# Mutations in an antibody Fv against an SH3 domain-containing protein

Our target is an SH3 domain-containing protein, possibly just one domain of it: MRDGYVARWQDREYDASPDGEQVRIYQPDPGDGFTEVRTGRYVRVVPVAEVDEVAYVRTTCSWKGEPFIVLAEHDGWLRVEYTGGRAPIAESLGLEPFDFGVYQGWAPANEVRDLREQRA

Our starting Fv, numbered sequentially along each chain, is: VH: QVQLVQSGAEVKKPGSSVKVSCKASGYTFGKIVISWVRQAPGQGLEYLGYINIPFDETNYNEKFKGRVTITADKSTSTAYMELSSLRSEDTAVYYCARGELFSGSIGAPDVWGQGTMVTVSS VL: DVVMTQSPLSLPVTLGQPASISCRSSQSLLDDDGTNLLNWFQQRPGQSPRRLIYKASNRSSGVPDRFSGSGSGTDFTLKISRVEAEDVGVYYCMQNLKSPHTFGQGTKLEIK

Computed backbone of the complex, before any changes:
């Protein structure tokens, strides 16, 4: 499950961070031009003109017949945000009001269906 | 270098509306977040809300939700903040600021516009 | 709203000496991935704010390495190892974990 920027550079897709006229691309292993920023994370700065695509990817799912964005995963639980727009339904599912009209909670991963990526 | 250029200062009467523009240079406008923050004279910073441009999603500080509308026009690389039903307490410098998307929220603003002074007086 | 409390509110410093600014939040700023969503901004006189530090300890591009951030949960610190004349201004902490995003009240740094 992914939630973050990606960039396609030289026919490969990387986790990314856009930075004005440059894009930082990340990979888990050493490589030419990559610098270690922490264990298992290497970064390379490339000009945005060399990048074929920059996009943000997030994961959506269905739980108890309702639509959600997946924010995180911990020990077989998914942190989810409700996207169905119906406060009484969010309340009946036991979701936490995070902000006006914004409900979040924990869904068991084994009850979740239709995991897919939304890309923009 | 990316820059955010805001529209000019405005003087408004109570009860009216103001619409501040924020034009971004650079070609990543469709991939970023634009936040709006204000600063009353001699005071600190107050967050108004943001627009998540890739997904066309907005979030507003509940204090202002009924009065603030944030929009973006990808074809002109311009974001807008409109504040309605103006009061003297809305006298402030209004900033737009760029951020990146982040899981379940947005990143902290990293590039700021020059600010737009909005003065509300009778 | 998450309340952000800065200390001190006024910080006179001798040129070339270190400076330290504290920020405390009314609730933990750790997100689900263990990241602290706490940021530091500098506003020089007459200028727009500039981000110095994001995610508690990461320097923004172009920020001198004399600026550093530390802390976790509810207690955070911005340090300037050697204050220069250009560092005069107001420093704000900001949290971006909960809506609305909120700022501390600011710390005015002056050269004495």
């Amino acid at each position: 499950m992914r939630d973050g920027y990606v960039a396609r550079w030289q026919d490969r897709e990387y986790d990314a961070s856009p930075d004005g006229e440059q894009v930082r691309i990340y990979q888990p292993d050493p490589g030419d031009g990559f610098t270690e920023v922490r264990t298992g994370r290497y970064v390379r700065v490339v000009p945005v003109a060399e990048v074929d695509e920059v996009a943000y990817v997030r994961t959506t799912c269905s739980w108890k017949g309702e639509p959600f964005i997946v924010l995180a995963e911990h020990d077989g639980w998914l942190r989810v945000e409700y996207t169905g727009g119906r406060a009484p339904i969010a309340e009946s599912l036991g979701l936490e009001p995070f902000d006006f009209g914004v409900y979040q909670g924990w869904a068991p991963a084994n009850e979740v269906r239709d995991l897919r990526e939304q890309r923009a | 270098q990316v820059q955010l250029v805001q529209s000019g200062a405005e003087v408004k009467k109570p009860g009216s509306s103001v619409k501040v523009s924020c034009k971004a240079s650079g070609y990543t406008f469709g991939k970023i977040v634009i936040s709006w923050v204000r600063q009353a004279p001699g005071q600190g910073l107050e967050y108004l809300g943001y627009i998540n441009i890739p997904f066309d999603e907005t979030n507003y500080n509940e204090k202002f939700k009924g009065r603030v509308t944030i929009t973006a026009d990808k074809s002109t690389s311009t974001a807008y903040m409109e504040l309605s039903s103006l009061r003297s307490e809305d006298t402030a410098v209004y900033y737009c600021a760029r951020g990146e998307l982040f899981s379940g929220s947005i990143g902290a603003p990293d590039v700021w516009g020059q600010g737009t002074m909005v003065t509300v007086s009778s | 709203d998450v309340v952000m409390t800065q200390s001190p509110l006024s910080l006179p410093v001798t040129l070339g000496q270190p400076a330290s600014i504290s920020c405390r939040s009314s609730q933990s700023l750790l997100d689900d991935d263990g990241t602290n969503l706490l940021n530091w901004f500098q506003q020089r006189p007459g200028q727009s704010p500039r981000r110095l530090i994001y995610k508690a300890s990461n320097r923004s591009s172009g920020v001198p390495d004399r600026f550093s951030g530390s802390g976790s949960g509810t207690d955070f610190t911005l340090k300037i190892s050697r204050v220069e004349a250009e560092d005069v201004g107001v420093y704000y902490c900001m949290q971006n974990l909960k809506s609305p995003h909120t700022f501390g009240q600011g710390t005015k740094l002056e050269i004495k």

None of these binders has been made or assayed; the structures and binding effects are all predictions.

## VH isoleucine 32 to threonine

We begin with threonine at VH 32, and the mutant ranks lower. Ile32 only grazes target Tyr5, yet with this smaller, polar side chain the Fv has no reliable placement. So faint a contact hardly explains the loss. The start remains our working design.

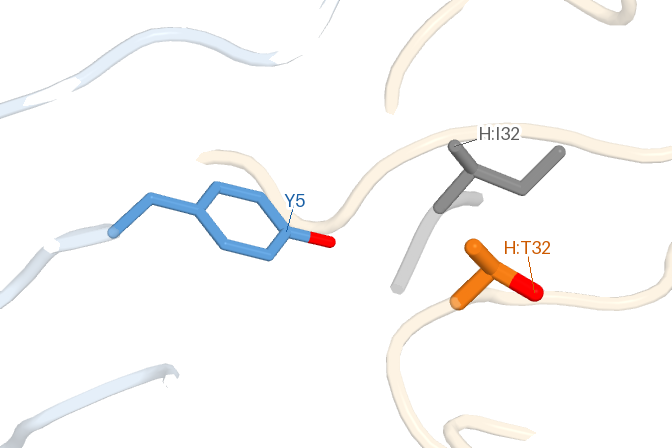
VH isoleucine 32 to threonine beside target Tyr5, with the old side chain gray, the new orange and the target blue. The close-ups each come from a single predicted structure, whose polar contacts are dashed; the text goes by what most predictions agree on, which may be fewer bonds.

## VH tyrosine 27 to asparagine

Asparagine at VH 27 leaves computed binding about the same. Tyr27 rests on target Val48, while Asn27 finds no lasting partner, which suggests the ring contributes little. We keep tyrosine.

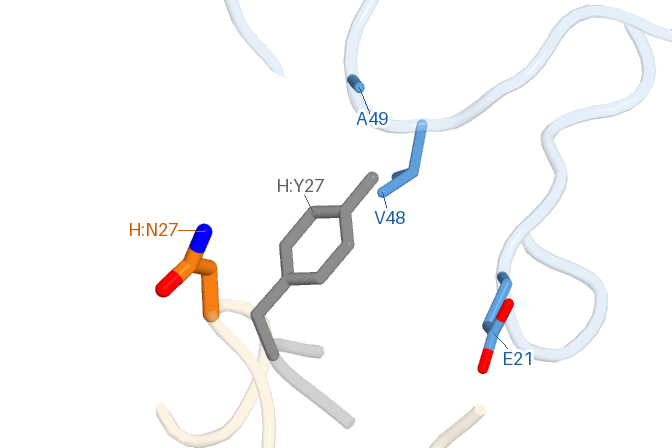
VH tyrosine 27 to asparagine, with target Glu21, Val48 and Ala49.

## VL serine 99 to tyrosine

Tyrosine at VL 99 is expected to hurt badly. Ser99, in CDR-L3, lies against target Asp99, and the mutant yields no trustworthy complex. Perhaps a broad, rigid ring fits poorly beside that carboxylate.

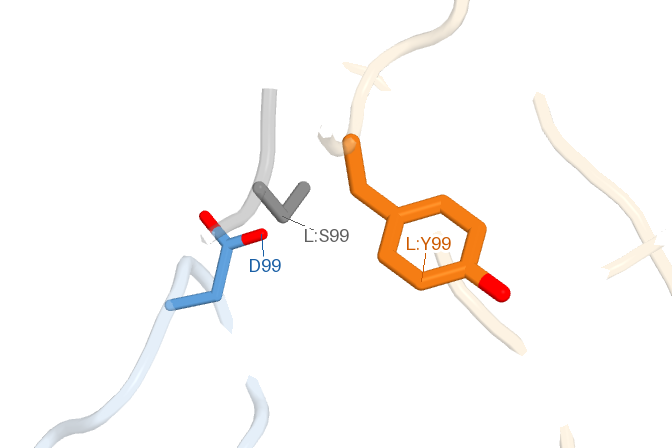
VL serine 99 to tyrosine, next to target Asp99.

## VH serine 103 to lysine

With lysine at VH 103, computed binding goes up. Ser103, in CDR-H3, touches target Asp3 and hydrogen-bonds to the backbone of target Leu71, while its own backbone bonds to target Tyr56. Lys103 lacks the Tyr56 bond in this model but keeps the rest and also lies against Leu71.

Its long hydrocarbon stem plausibly suits the leucine, and its positive charge may suit the aspartate. This mutant becomes the working design.

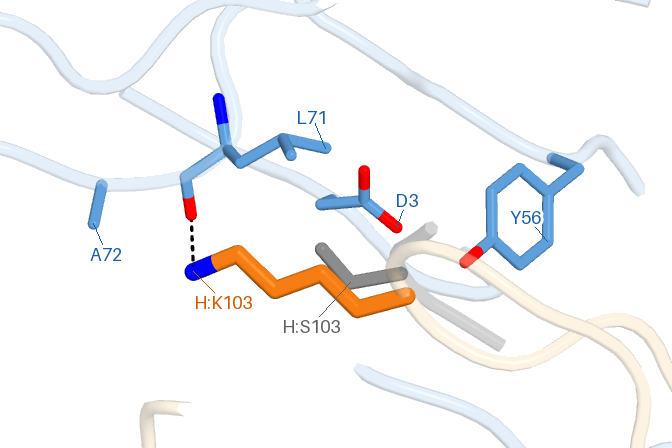
VH serine 103 to lysine, among target Asp3, Tyr56, Leu71 and Ala72.

## VH glutamate 57 to valine

Valine at VH 57 brings a large predicted loss. Glu57, in CDR-H2, forms a salt bridge with target Arg58. Valine, short and uncharged, cannot do that, and the binding mode becomes uncertain. The charge pair probably matters, and glutamate stays.

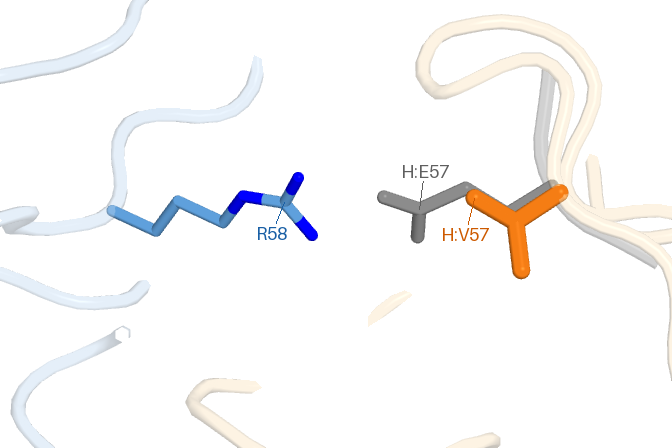
VH glutamate 57 to valine near target Arg58, overlaid on the earlier pose.

## VH lysine 103 to tryptophan

Tryptophan at VH 103 is computed to be strongly unfavorable. Where Lys103 meets target Asp3 and Leu71, we now have no dependable structure. Since serine and lysine both fit, the site may accept a small or flexible side chain but not a bulky ring.

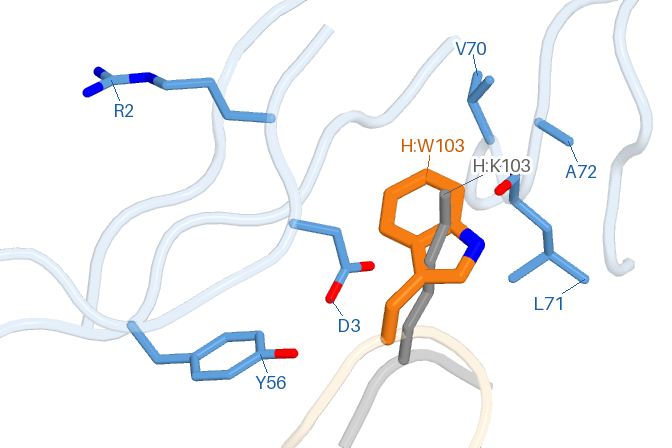
VH lysine 103 to tryptophan, overlaid on the earlier pose near target Asp3, Tyr56 and Leu71.

## VH phenylalanine 102 to isoleucine

The mutant with isoleucine at VH 102 ranks higher. Phe102 merely brushes target Tyr56, and Ile102 is just as marginal against target Asp3 and Tyr56. These contacts do not explain the advantage of the smaller, branched side chain. We carry Ile102 forward.

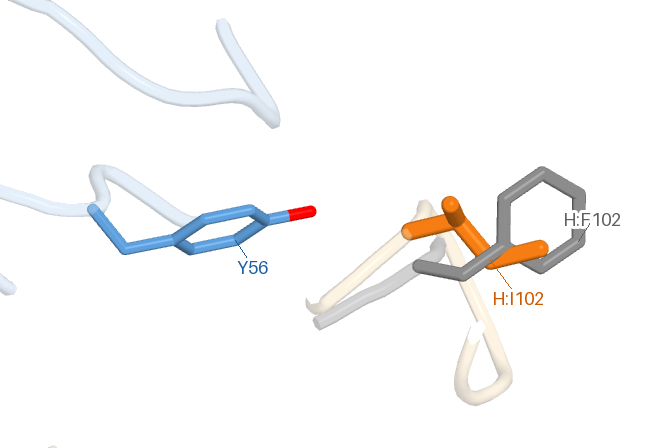
VH phenylalanine 102 to isoleucine, beside target Tyr56.

## VH threonine 28 to leucine, VH isoleucine 32 to phenylalanine, VL serine 99 to arginine

Together, VH Leu28, VH Phe32 and VL Arg99 give a large predicted gain. In CDR-H1, Thr28 touches target Pro18 and hydrogen-bonds to the backbone of target Gly20. Leu28 trades these for hydrophobic contact with target Val48 and Val54. VH Phe32 now covers Pro18, whereas Ile32 only skims target Tyr5. Nearby, VH Tyr27 shifts from Val48 to Gly20.

In the working design, VL Ser99 bonds through its backbone to target Asp99. Arg99 keeps that bond, forms salt bridges with target Glu81 and Asp99, and leans on Asp99 and target Val102. VL Lys98 also gains a hydrogen bond to the backbone of target Phe98.

A cation between acids and a leucine among valines both make chemical sense, but we cannot apportion the credit. All three mutations enter the working design.

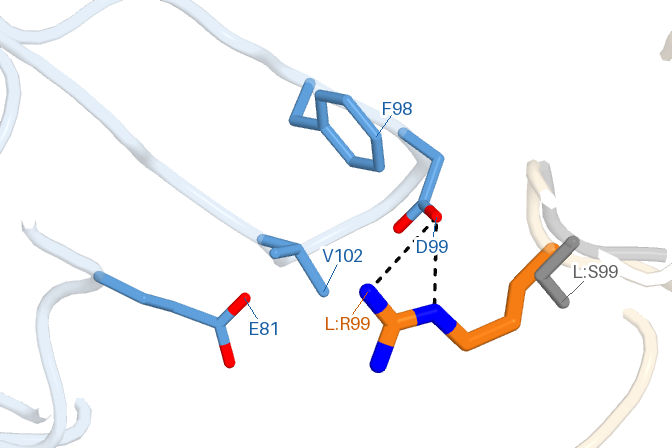
VL serine 99 to arginine, with target Glu81, Phe98, Asp99 and Val102.

## VH phenylalanine 55 to glutamate

Put glutamate at VH 55, and computed binding goes down sharply. Phe55, in CDR-H2, nestles against target Tyr56, Arg58, Gln118 and Ala120. We might imagine glutamate pairing with that arginine, but no credible complex emerges. The ring's broad surface seems to matter more.

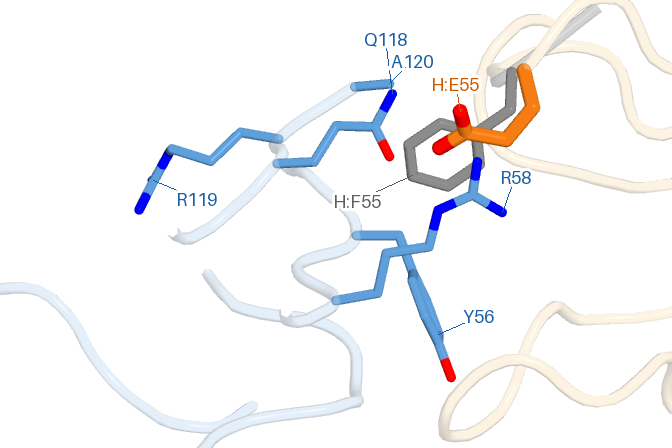
VH phenylalanine 55 to glutamate, overlaid on the earlier pose by target Tyr56, Arg58, Gln118 and Ala120.

## VH phenylalanine 55 to glutamine

Glutamine at the same position ranks far lower. The ring that lies against target Tyr56 and Arg58 is gone, and the placement is again uncertain. Because glutamine is neutral, lost packing is a likelier common cause than charge. Phe55 stays.

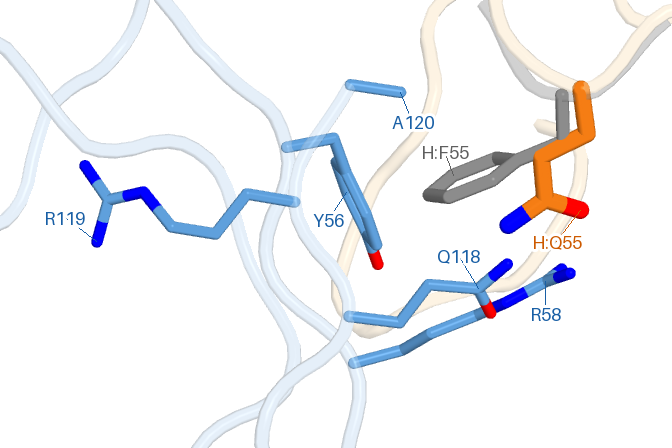
VH phenylalanine 55 to glutamine, overlaid on the earlier pose by target Tyr56, Arg58, Gln118 and Ala120.

## VH leucine 101 to isoleucine

Isoleucine at VH 101 is predicted to be roughly neutral. Both isomers sit against target Tyr5 and Tyr56 and bond through their backbone to Tyr5, so either hydrophobic shape seems to serve. VH Glu100 loses touch with Tyr5 at no evident net cost. We retain leucine.

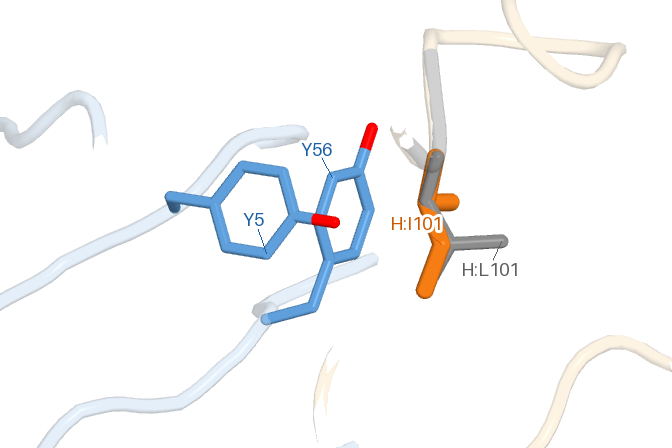
VH leucine 101 to isoleucine, with target Tyr5 and Tyr56.

## VH tyrosine 27 to arginine

Arginine at VH 27 ranks about level with the working design. Tyr27 lies on target Gly20; Arg27 reaches target Val48 instead, while VH Val2 takes over at Gly20. It looks like an even exchange, and we do not adopt it.

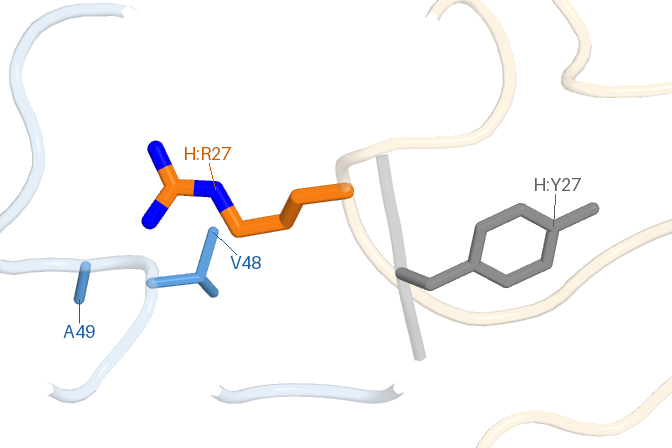
VH tyrosine 27 to arginine near target Val48 and Ala49, with the old binder overlaid on the new pose.

## VH tyrosine 27 to histidine

With histidine at VH 27, computed binding is essentially unchanged. In place of tyrosine's packing on target Gly20, His27 makes a backbone-to-backbone hydrogen bond there and touches target Val48. VH Val2 also meets Gly20. New contacts need not improve a design, and Tyr27 remains.

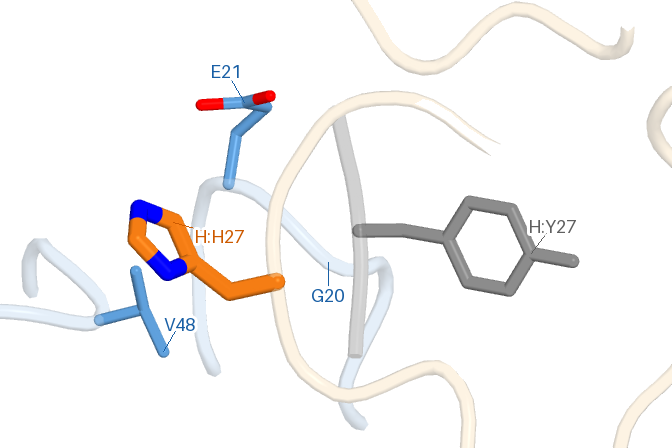
VH tyrosine 27 to histidine, with target Gly20, Glu21 and Val48.

## VH leucine 28 to tryptophan

Tryptophan at VH 28 is expected to hurt. It keeps leucine's contacts with target Val48 and Val54 and adds target Val51. The backbones of VH Gln1 and Val2 gain hydrogen bonds to target Glu21, while VH Tyr27 leaves target Gly20. The large ring may reach farther at the price of disturbing the loop.

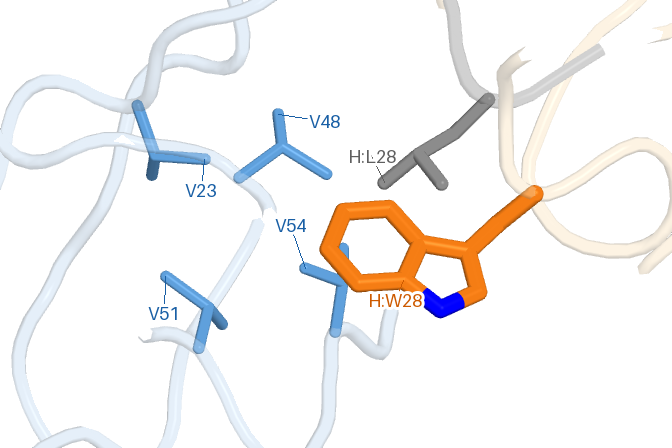
VH leucine 28 to tryptophan, among target Val23, Val48, Val51 and Val54.

## VH phenylalanine 55 to tyrosine, VH isoleucine 102 to tryptophan, VL arginine 99 to histidine

Combining VH Tyr55, VH Trp102 and VL His99 is computed to be highly unfavorable, with no reliable structure to inspect. Tyrosine adds a hydroxyl to the ring by target Arg58, and tryptophan adds bulk near target Asp3 and Tyr56. Histidine, shorter and mostly neutral, is unlikely to preserve arginine's salt bridges to target Glu81 and Asp99. Any of these could be responsible, and we keep none.

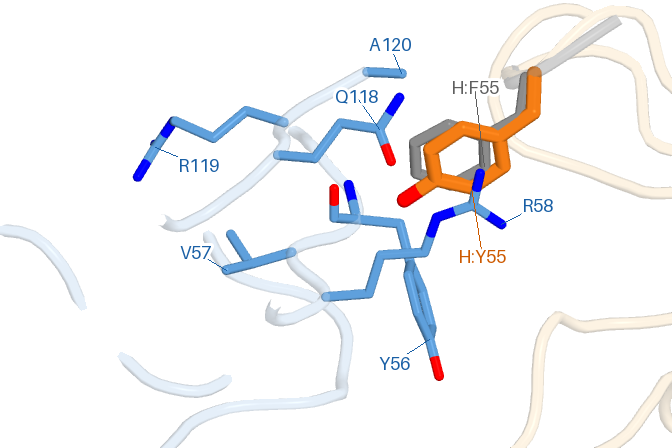
VH phenylalanine 55 to tyrosine, overlaid on the earlier pose by target Tyr56, Arg58, Gln118 and Ala120.

## VH leucine 28 to phenylalanine

Phenylalanine at VH 28 gives a predicted loss. Like tryptophan, it adds target Val51 to leucine's partners, Val48 and Val54, while VH Tyr27 loses target Gly20. The repeated pattern suggests that this valine patch prefers leucine's shape to an aromatic ring.

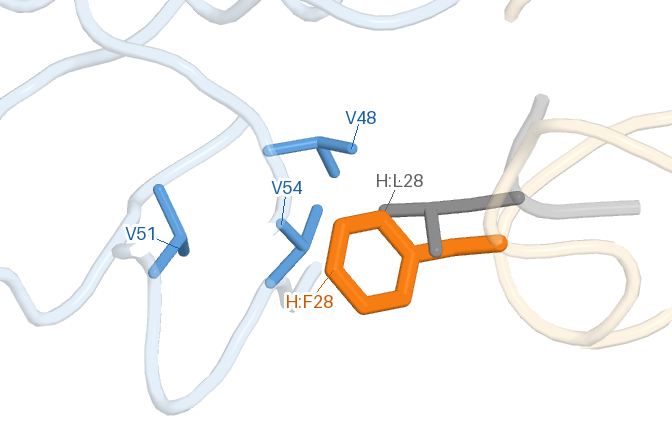
VH leucine 28 to phenylalanine, with target Val48, Val51 and Val54.

## VH phenylalanine 55 to leucine, VH arginine 98 to valine, VL aspartate 32 to serine

The mutant carrying VH Leu55, VH Val98 and VL Ser32 ranks far lower. Leu55 holds on to target Arg58 but gives up Tyr56, Gln118 and Ala120. Val98 loses arginine's glancing contact with target Gly20. Ser32 still touches target Arg79, though without aspartate's complementary charge.

Elsewhere, VH Tyr27 gains target Glu21 and Val48, and VH Leu28 gains target Pro18. However, VH Glu62 leaves target Phe100, VL Arg99 leaves target Val102, and VL Lys98 loses its hydrogen bond to target Phe98. Reduced packing at VH 55 fits our earlier results, but no single mutation can take the blame. The working design stands.

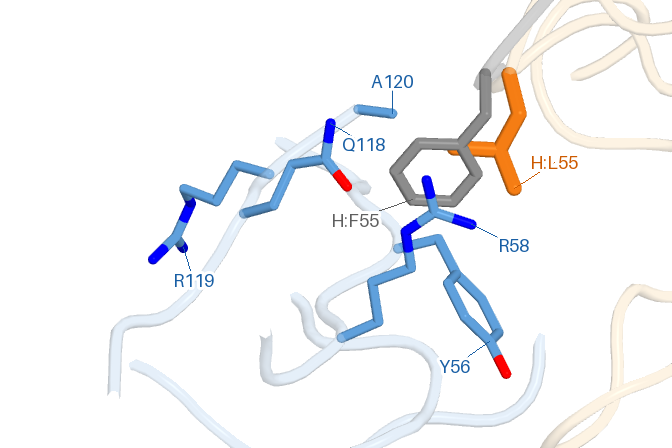
VH phenylalanine 55 to leucine, with target Tyr56, Arg58, Gln118 and Ala120.

## The final design

Our best design ranks far higher than the start. It carries VH Leu28, Phe32, Ile102 and Lys103, together with VL Arg99, and its interface is modelled with confidence.

Its sequence is: VH: QVQLVQSGAEVKKPGSSVKVSCKASGYLFGKFVISWVRQAPGQGLEYLGYINIPFDETNYNEKFKGRVTITADKSTSTAYMELSSLRSEDTAVYYCARGELIKGSIGAPDVWGQGTMVTVSS VL: DVVMTQSPLSLPVTLGQPASISCRSSQSLLDDDGTNLLNWFQQRPGQSPRRLIYKASNRSSGVPDRFSGSGSGTDFTLKISRVEAEDVGVYYCMQNLKRPHTFGQGTKLEIK

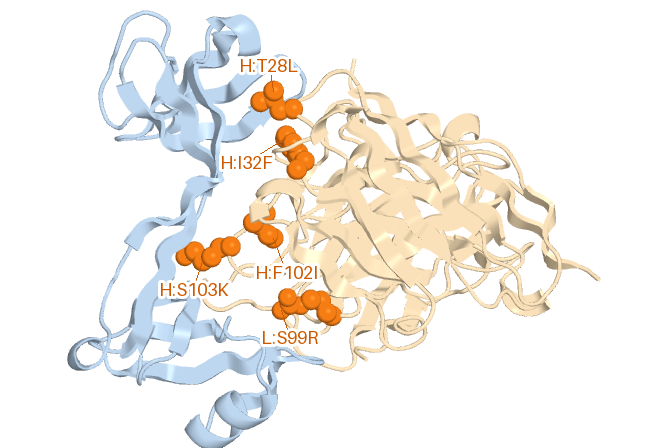
The final complex, with the target pale blue, the binder pale orange and side chains that differ from the start as orange spheres.

## What this target wants from a binder

The predictions favor well-fitted hydrophobic side chains. At VH 55, that means phenylalanine against target Tyr56, Arg58, Gln118 and Ala120. At VH 101, leucine or isoleucine serves against target Tyr5 and Tyr56, and at VH 102, isoleucine outranks phenylalanine.

They also favor complementary charge: VH Glu57 at target Arg58, VH Lys103 by target Asp3 and Leu71, and VL Arg99 at target Glu81 and Asp99. That arginine's predicted gain is shared with VH Leu28, on target Val48 and Val54, and VH Phe32, on target Pro18.

VH 27 tolerates every replacement we see. The predictions argue against glutamate or glutamine at VH 55, valine at VH 57, threonine at VH 32, and bulky rings at VH 28, VH 103 or VL 99.